# Mutations in a nanobody against a Knr4/Smi1-like domain-containing protein

The target is a Knr4/Smi1-like domain-containing protein: MNSVHEIIEKIHNEWEIEPKKAIQRGMECPFPLQCSLNLKSKIYPQIPQVLLPKVLENFYTVSNGADLFKDQEYGQWGLKLYSIEEVIFASKIYKSNRNNDALQSDLIIGEFYGDSDLLLVRCDPNSDDYGSIFVVLPIDQRQDWYIVANTFQEFISKFYETQGDKFWEP

The starting nanobody, numbered sequentially along its chain, is: EVQLVESGGGLVQPGGSLRLSCAASGFIIGYAYVSWVRQAPGKGLEWIGRIRRLGIIKYNPSLKSLVTISRDNSKNTLYLQMNSLRAEDTATYYCARPVTLLLFVEYWGQGTTVTVSS

Computed backbone of the complex, before any changes:
């Protein structure tokens, strides 16, 4: 499995220069997609009361946020990976909105353009699910959310390999 | 230039059926998350259901037996089939598309009114 650094290099070289057509599930995406990295805004992430998984820390030391496979024509596709400042803000809003099932070790690290879904990482090092990546379906109960990867490294590798497909959807 | 235009509302008797349409322009409905929502007179918004890419549909459990969401990608149009209508289904029906969660921006249509009355 490629490191986060190796995947980010591939994204930079292949998807950042100009929008291009993606192939998702054997079909051409009907709008061009592009990635935008924030390589000059590297940060060592510190978030109060949360221990970030190492692979996610490694992402932020390379890029403080990113737009991945973003629809350049309609704004209806893509993943916004939040900057650390945005992670803090979004996680506060998320926990405020979901008193019933949000966990304090939940961290919201992104959102899907044209979609209500959020990207969440589990940040409790004492839990069996530490570092696991979830897609939050805001109108659903927690038990119906997708578990999409066991690590951020696995997530970003699959997301890159599928050219921004929502590979967790049946 | 995103537009959502609902149609197909009207007066219907209790027990009747009605199919609503949501014509979309400025985006590709087959790659979108789109919801049906309703608002009865003097009441708040009630979510009905949504469809997303690959035809994956979720319904409000309280309405699941009464409604069916479908989509025709060639017409860029979303549908809401309603059956066994009751007086409490009297409402304005909207389709809506989110844009970004941090800004809470959504596109809404103007709505189509359904009245269920004898």
């Amino acid at each position: 499995m490629n490191s986060v650094h190796e995947i980010i290099e591939k994204i930079h070289n292949e998807w950042e220069i100009e929008p291009k057509k993606a192939i998702q599930r054997g079909m051409e995406c009907p709008f061009p997609l592009q990635c935008s990295l924030n390589l000059k805004s590297k940060i060592y992430p510190q978030i109060p009361q949360v221990l970030l998984p190492k692979v996610l820390e490694n992402f932020y030391t390379v890029s403080n946020g990113a737009d991945l496979f973003k629809d350049q024509e309609y704004g209806q596709w893509g993943l916004k990976l939040y900057s650390i400042e945005e992670v803090i803000f979004a996680s506060k809003i998320y926990k405020s909105n979901r008193n019933n099932d949000a966990l304090q070790s939940d961290l919201i690290i992104g959102e899907f353009y044209g979609d209500s879904d959020l990207l969440l990482v589990r940040c409790d090092p004492n839990s069996d699910d530490y570092g696991s990546i979830f897609v939050v379906l805001p109108i659903d109960q927690r038990q119906d959310w997708y578990i999409v990867a066991n690590t951020f490294q696995e997530f970003i590798s699959k997301f890159y390999e599928t050219q921004g497909d929502k590979f967790w959807e049946p | 230039e995103v537009q959502l235009v609902e149609s197909g509302g009207g007066l219907v008797q209790p027990g009747g059926s009605l199919r609503l349409s949501c014509a979309a322009s400025g985006f590709i409905i087959g790659y979108a998350y789109v919801s049906w929502v309703r608002q009865a007179p003097g009441k708040g918004l009630e979510w009905i259901g949504r469809i997303r890419r690959l035809g994956i549909i979720k319904y409000n459990p309280s309405l699941k037996s009464l409604v069916t969401i479908s989509r025709d990608n060639s017409k860029n149009t979303l549908y809401l089939q309603m059956n066994s209508l009751r007086a409490e289904d009297t409402a304005t029906y909207y389709c809506a598309r989110p844009v970004t969660l941090l800004l809470f921006v959504e596109y809404w249509g103007q709505g189509t009114t359904v009245t269920v009355s004898s």

All structures and binding outcomes here are computed predictions, not measurements.

1. With R53V and R97Q, the binder likely ranks far below the starting design, our first reference. In that design, R53 of CDR2 forms a salt bridge with target D165, hydrogen-bonds to Q24 and rests on W77, despite the nearby positive charge of R25. Binder R97 only grazes target Y74, G75 and Q76. The variant cannot be placed reliably on the target, so its contacts are unknown. Losing the polar interactions of R53 is a plausible cause, but the two mutations are not separated.

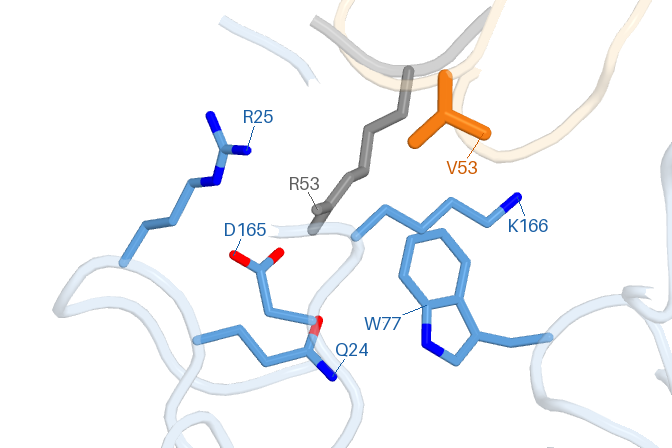
R53V near target Q24, R25, W77 and D165, with the old side chain gray, the new one orange and target residues blue. Here and below, any dashes link polar atoms that lie close in one sampled model; the text follows the consensus of the predictions, so the two can differ.

2. Y33S with P98F versus the reference: predicted to be stronger. Binder Y33 lies against target D115 and S116, and binder P98 against D115. Afterwards, the serine merely brushes D115, and the phenylalanine skims the target's G114 to S116 loop. Two hydrogen bonds also disappear, from the V99 backbone to target G114 and from the L102 backbone to target E111. These thinner contacts do not explain the gain. The variant becomes the reference.

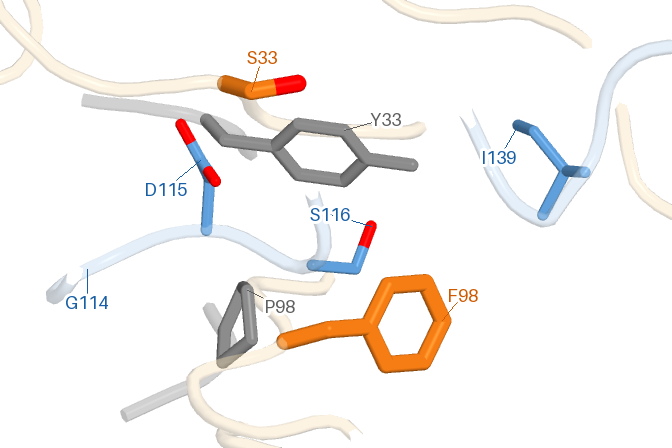
P98F and Y33S beside target G114, D115, S116 and I139.

3. Next come F27A, R52Q and I56V, and the result is a looser binder in the prediction. Binder R52 forms salt bridges with target D117 and E169, whereas glutamine offers just a hydrogen bond to E169. Removing the charge should ease repulsion from target K166, but the acidic partners probably matter more. Binder position 56 still packs against target P170, and position 27 stays marginal beside target Y74 and Q76. That makes R52Q the main suspect, though it is not tested alone.

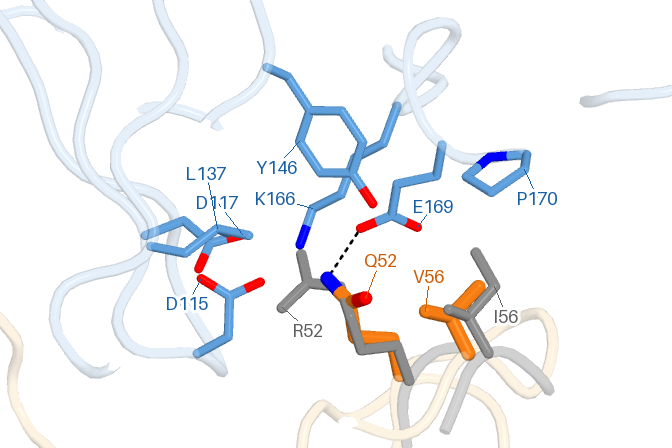
R52Q and I56V with target D115, D117, K166, E169 and P170.

4. The T100N variant is predicted to bind more strongly. In the reference, this CDR3 threonine hardly reaches target E111 and D115. Asparagine carries its polar group farther from the backbone and hydrogen-bonds to E111. Its neighbours gain as well: binder R97 bonds to the backbone of target G114, F98 makes a backbone-to-backbone hydrogen bond with target S116, and L101 settles against that same serine. The amide may therefore help seat the whole loop. T100N is carried forward.

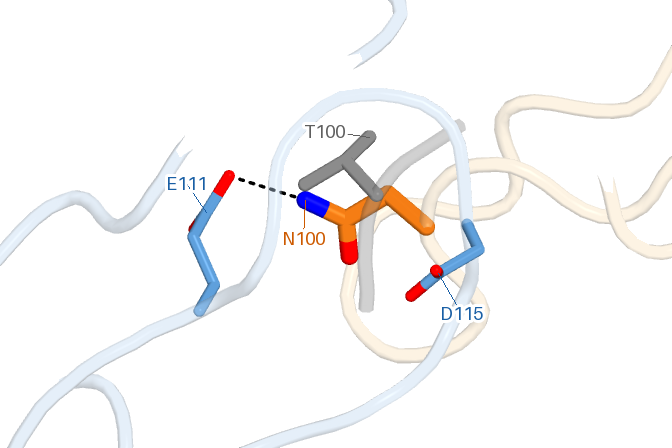
T100N beside target E111 and D115.

5. With A32L and R53S, the binder is expected to rank below the reference. Leucine turns a glancing contact with target Q76 into packing on Q76 and G114. Serine gives up the arginine's salt bridge to target D165 and scarcely reaches W77. Elsewhere, binder S33 gains hydrogen bonds to target D115, while CDR3 loses its bonds to target G114 and S116. As in the first variant, removing R53 accompanies a decline, although A32L could contribute.

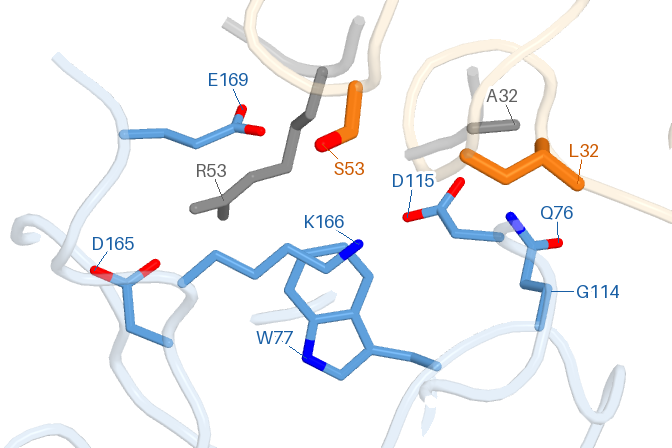
R53S and A32L with target Q76, W77, G114, D165 and K166.

6. I56T, F98P and L103P versus the reference: weaker, as modelled. Threonine largely lets go of target P170. Proline at 98 packs on target S116 but lacks the phenylalanine's backbone bond there and its contact with target I139. Binder N100 also loses its bond to target E111. Position 103 has no lasting contact before or after, though a proline could restrict the shape of CDR3. The cost cannot be assigned to one mutation, and the reference stays.

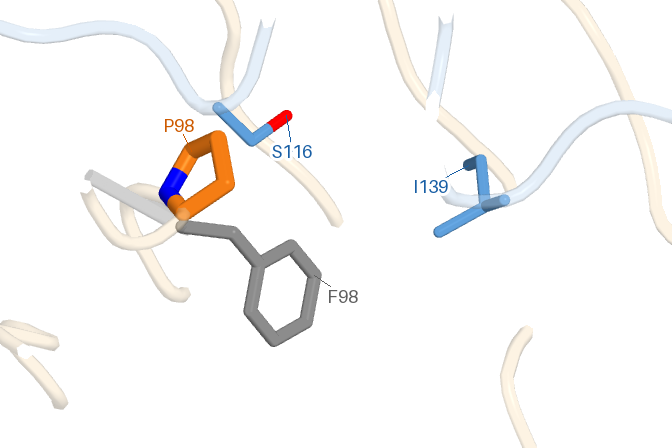
F98P beside target S116 and I139.

7. Here the mutation is V34I, and the result is predicted to bind about as tightly as the reference. Neither valine nor isoleucine at this CDR1 position makes a persistent contact with the target. One extra carbon on a similar branched side chain seems to be tolerated without offering anything, and V34 is kept.

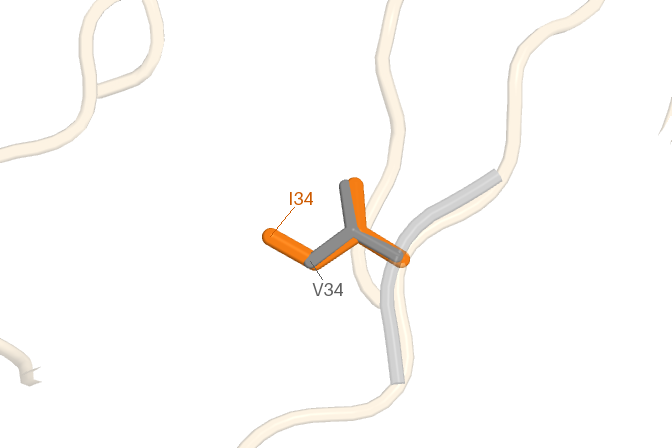
V34I, with no target residue close enough to be drawn.

8. The variant with F98P, L101G and E106F is expected to bind more strongly. Proline now packs on target D115 and S116, replacing the phenylalanine's backbone bond to S116 and contact with I139. Glycine sheds the leucine's packing on target S116 and I139 and only brushes the surface, while position 106 has no stable contact in either form. Binder R97 and V99 lose interactions with target G114, but L102 gains packing on target A90. Perhaps glycine lets CDR3 turn so that L102 sits better, though no mutation is isolated here. All three pass into the new reference.

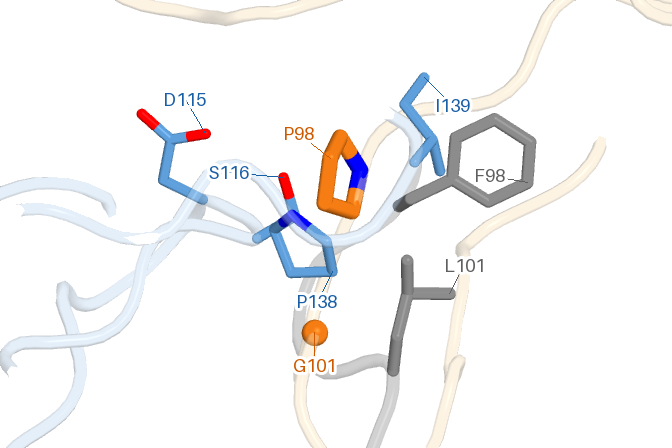
F98P and L101G with target D115, S116, P138 and I139.

9. With L102Q, the binder is predicted to rank below the reference. L102 sits against target A90, I93 and Y94 on a helix and L118 on a strand, and its backbone hydrogen-bonds to target N97. Glutamine keeps none of this and only grazes target E111. The likely reason is that this largely hydrophobic patch offers a polar amide little in return for leaving water.

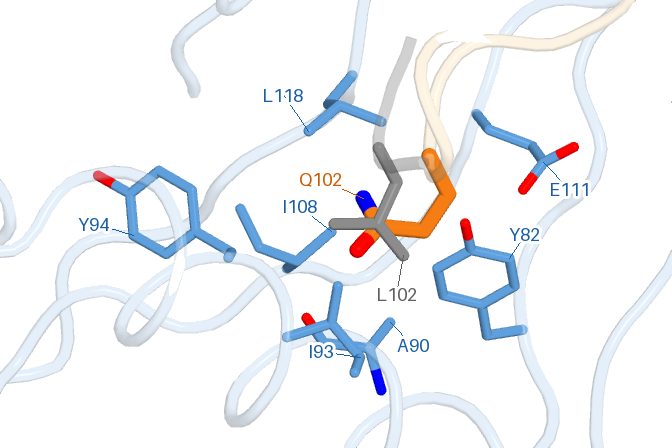
L102Q with target A90, I93, Y94, E111 and L118.

10. F27L with L102W versus the reference: much weaker in the prediction. Position 27 remains at the fringe of target Y74 and Q76. Tryptophan still packs on target A90, I93 and L118, but loses Y94 and the backbone bond to N97. Binder R50 also loses its salt bridge to target D140, and new contacts, such as a bond from S33 to target D115, do not compensate. The indole may be too bulky for the patch and shift the binder, although F27L cannot be excluded.

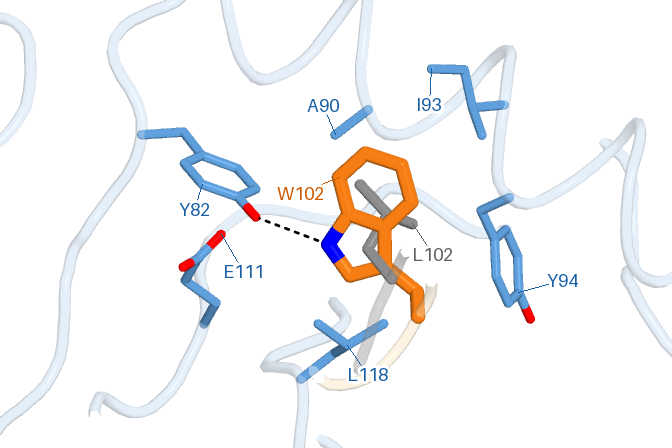
L102W with target Y82, A90, I93, Y94 and L118.

11. This variant combines F27I, R53A and L102I, and it is modelled as a looser binder than the reference. Position 27 again changes little. Alanine at 53 still touches target W77 but cannot bond to Q24 or pair with D165. Isoleucine at 102 preserves most of the leucine's contacts, missing target Y94. Binder V99 and N100 gain backbone bonds to target S116, apparently too little to offset the lost arginine, the altered branching at 102, or both.

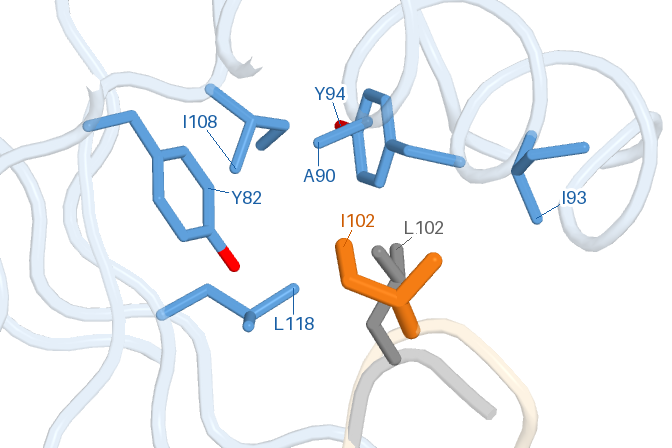
L102I with target A90, I93, Y94 and L118.

12. The variant with G101L, L102F and V105G is predicted to bind far less strongly. Position 101 trades light contact with target D115, S116 and P138 for a backbone bond to E111. Phenylalanine at 102 leaves the leucine's hydrophobic patch and lies on target F89 instead. Position 105 has no steady contact either way. CDR3 appears to be displaced, possibly because the two larger side chains cannot fit its previous arrangement.

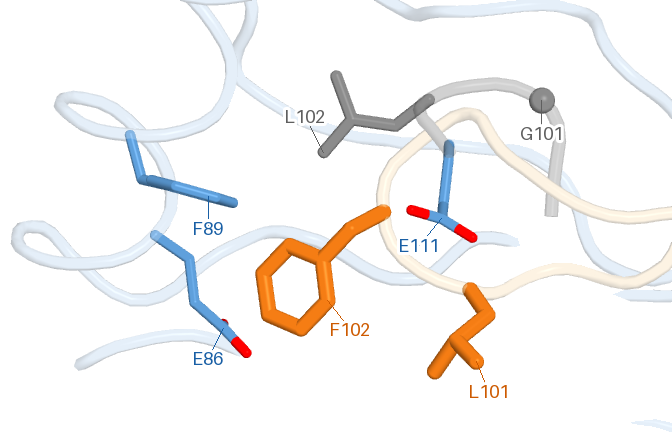
L102F and G101L near target E86, F89 and E111, with the old binder laid onto the new pose.

13. With G101H, the binder is expected to rank below the reference. Histidine packs on target S116 and P138, which glycine only skims, so the added contact brings no benefit. This single mutation suggests that glycine is useful in this loop for its small size or for the backbone angles it allows.

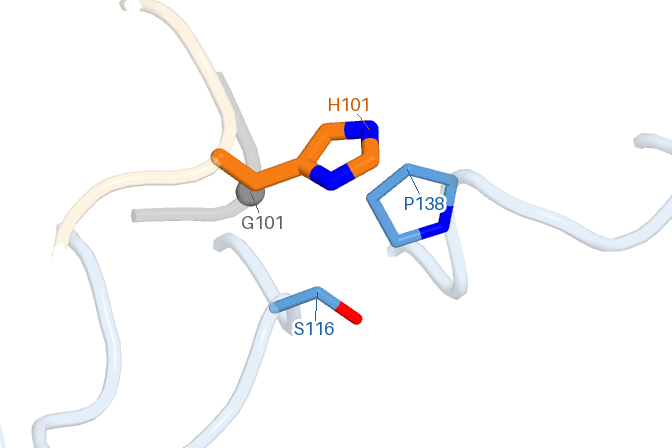
G101H beside target S116 and P138.

14. I28E, S33N and R50H versus the reference: predicted to be much weaker. Binder I28 covers target P30, F31 and Y74, while glutamate retains only Y74 and the backbone bond to Q76. Histidine at 50 loses the arginine's salt bridge to target D140 and most of its contact with I139. Asparagine at 33 turns a faint contact with target D115 into a hydrogen bond. That bond probably cannot repay both a charge placed beside a nonpolar surface and a broken ion pair.

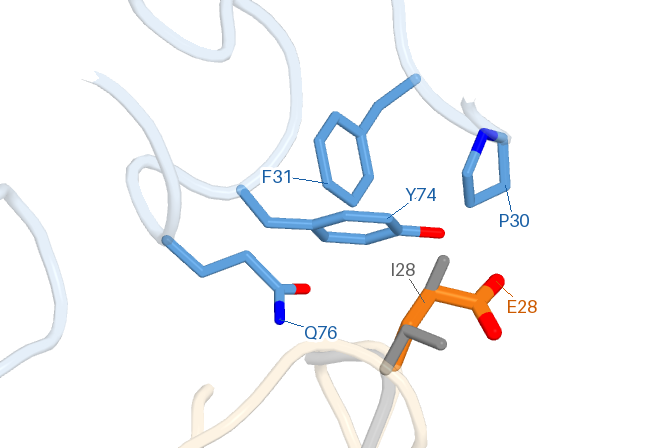
I28E with target P30, F31, Y74 and Q76.

15. The mutations now are P98H and G101L, and the computed result is a far looser binder. Histidine keeps the proline's packing on target D115 and S116 and adds a hydrogen bond to S116. Leucine packs on target S116, P138 and I139, where glycine makes little or no contact. The contacts alone do not account for the drop. Replacing proline and glycine together may cost CDR3 a favorable conformation.

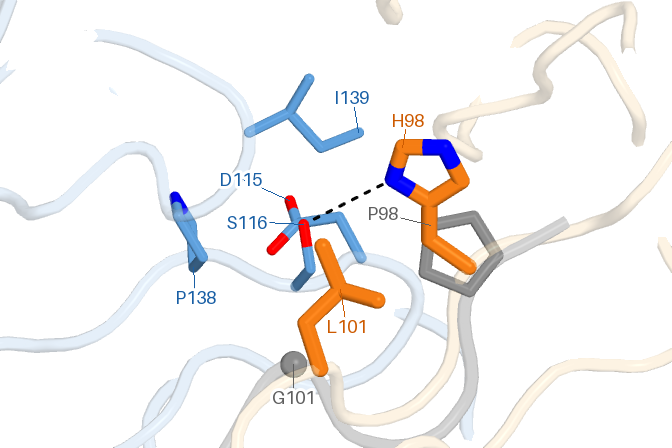
P98H and G101L with target D115, S116, P138 and I139.

16. The variant with P98H, G101L and V105T is expected to bind far less strongly than the reference. Histidine again adds a bond to target S116 while touching D115, and leucine packs on target S116 and P138. Neither valine nor threonine at 105 engages the target steadily. Adding V105T thus fails to rescue the pair, consistent with a problem in loop shape.

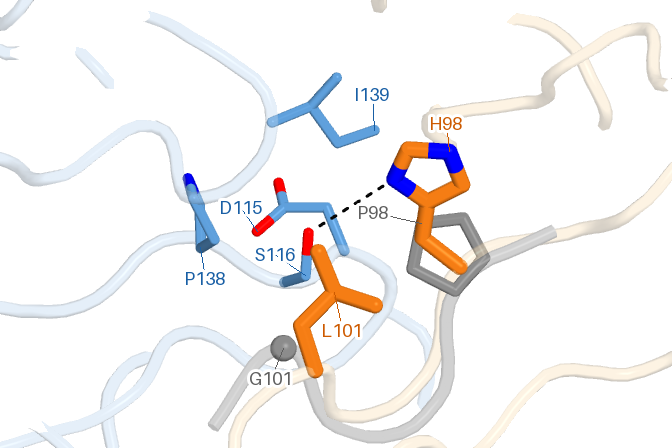
P98H and G101L in the variant carrying V105T, near target D115, S116, P138 and I139.

The best design overall is variant 8, which has a confidently modelled interface and is predicted to bind far better than the start. It carries Y33S, T100N, L101G and E106F, with position 98 back to proline: EVQLVESGGGLVQPGGSLRLSCAASGFIIGYASVSWVRQAPGKGLEWIGRIRRLGIIKYNPSLKSLVTISRDNSKNTLYLQMNSLRAEDTATYYCARPVNGLLFVFYWGQGTTVTVSS

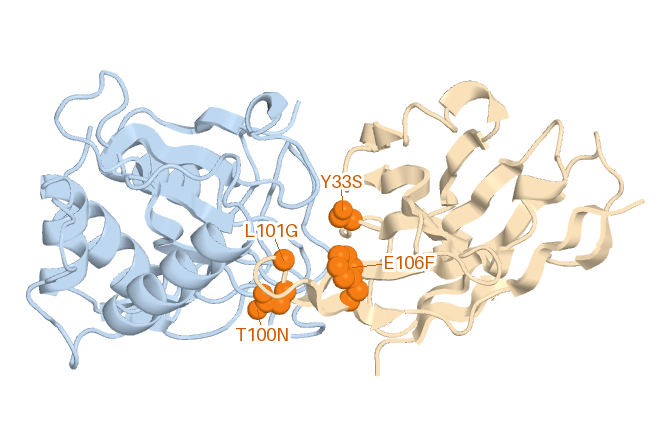
The whole final complex, with the target pale blue, the binder pale orange and side chains that differ from the start as orange spheres.

For this target, the predictions favor two hydrophobic anchors and a positively charged CDR2. In CDR1, I28 and Y31 cover target P30 and F31 and bond through their backbones to Q76. In CDR3, L102 fits against target A90, I93, Y94 and L118, and every variant replacing it fares worse, though only glutamine is tried alone. CDR2 meets the target's acids: R50 pairs with D140, R52 with D115, D117 and E169, R53 with D165, and K58 with D140 and D144. Binder W47 and I56 add packing on target I139 and P170, respectively.

Leading into L102, the predictions favor asparagine at 100 and glycine at 101, with proline at 98 compatible with both. S33 and F106 arrive only alongside other mutations, so their own value is uncertain. The changes to avoid are removing CDR2's arginines, putting a charge at 28, enlarging 101, and placing a polar or aromatic side chain at 102. Extra contacts with target D115 and S116 are not enough in themselves to improve predicted binding.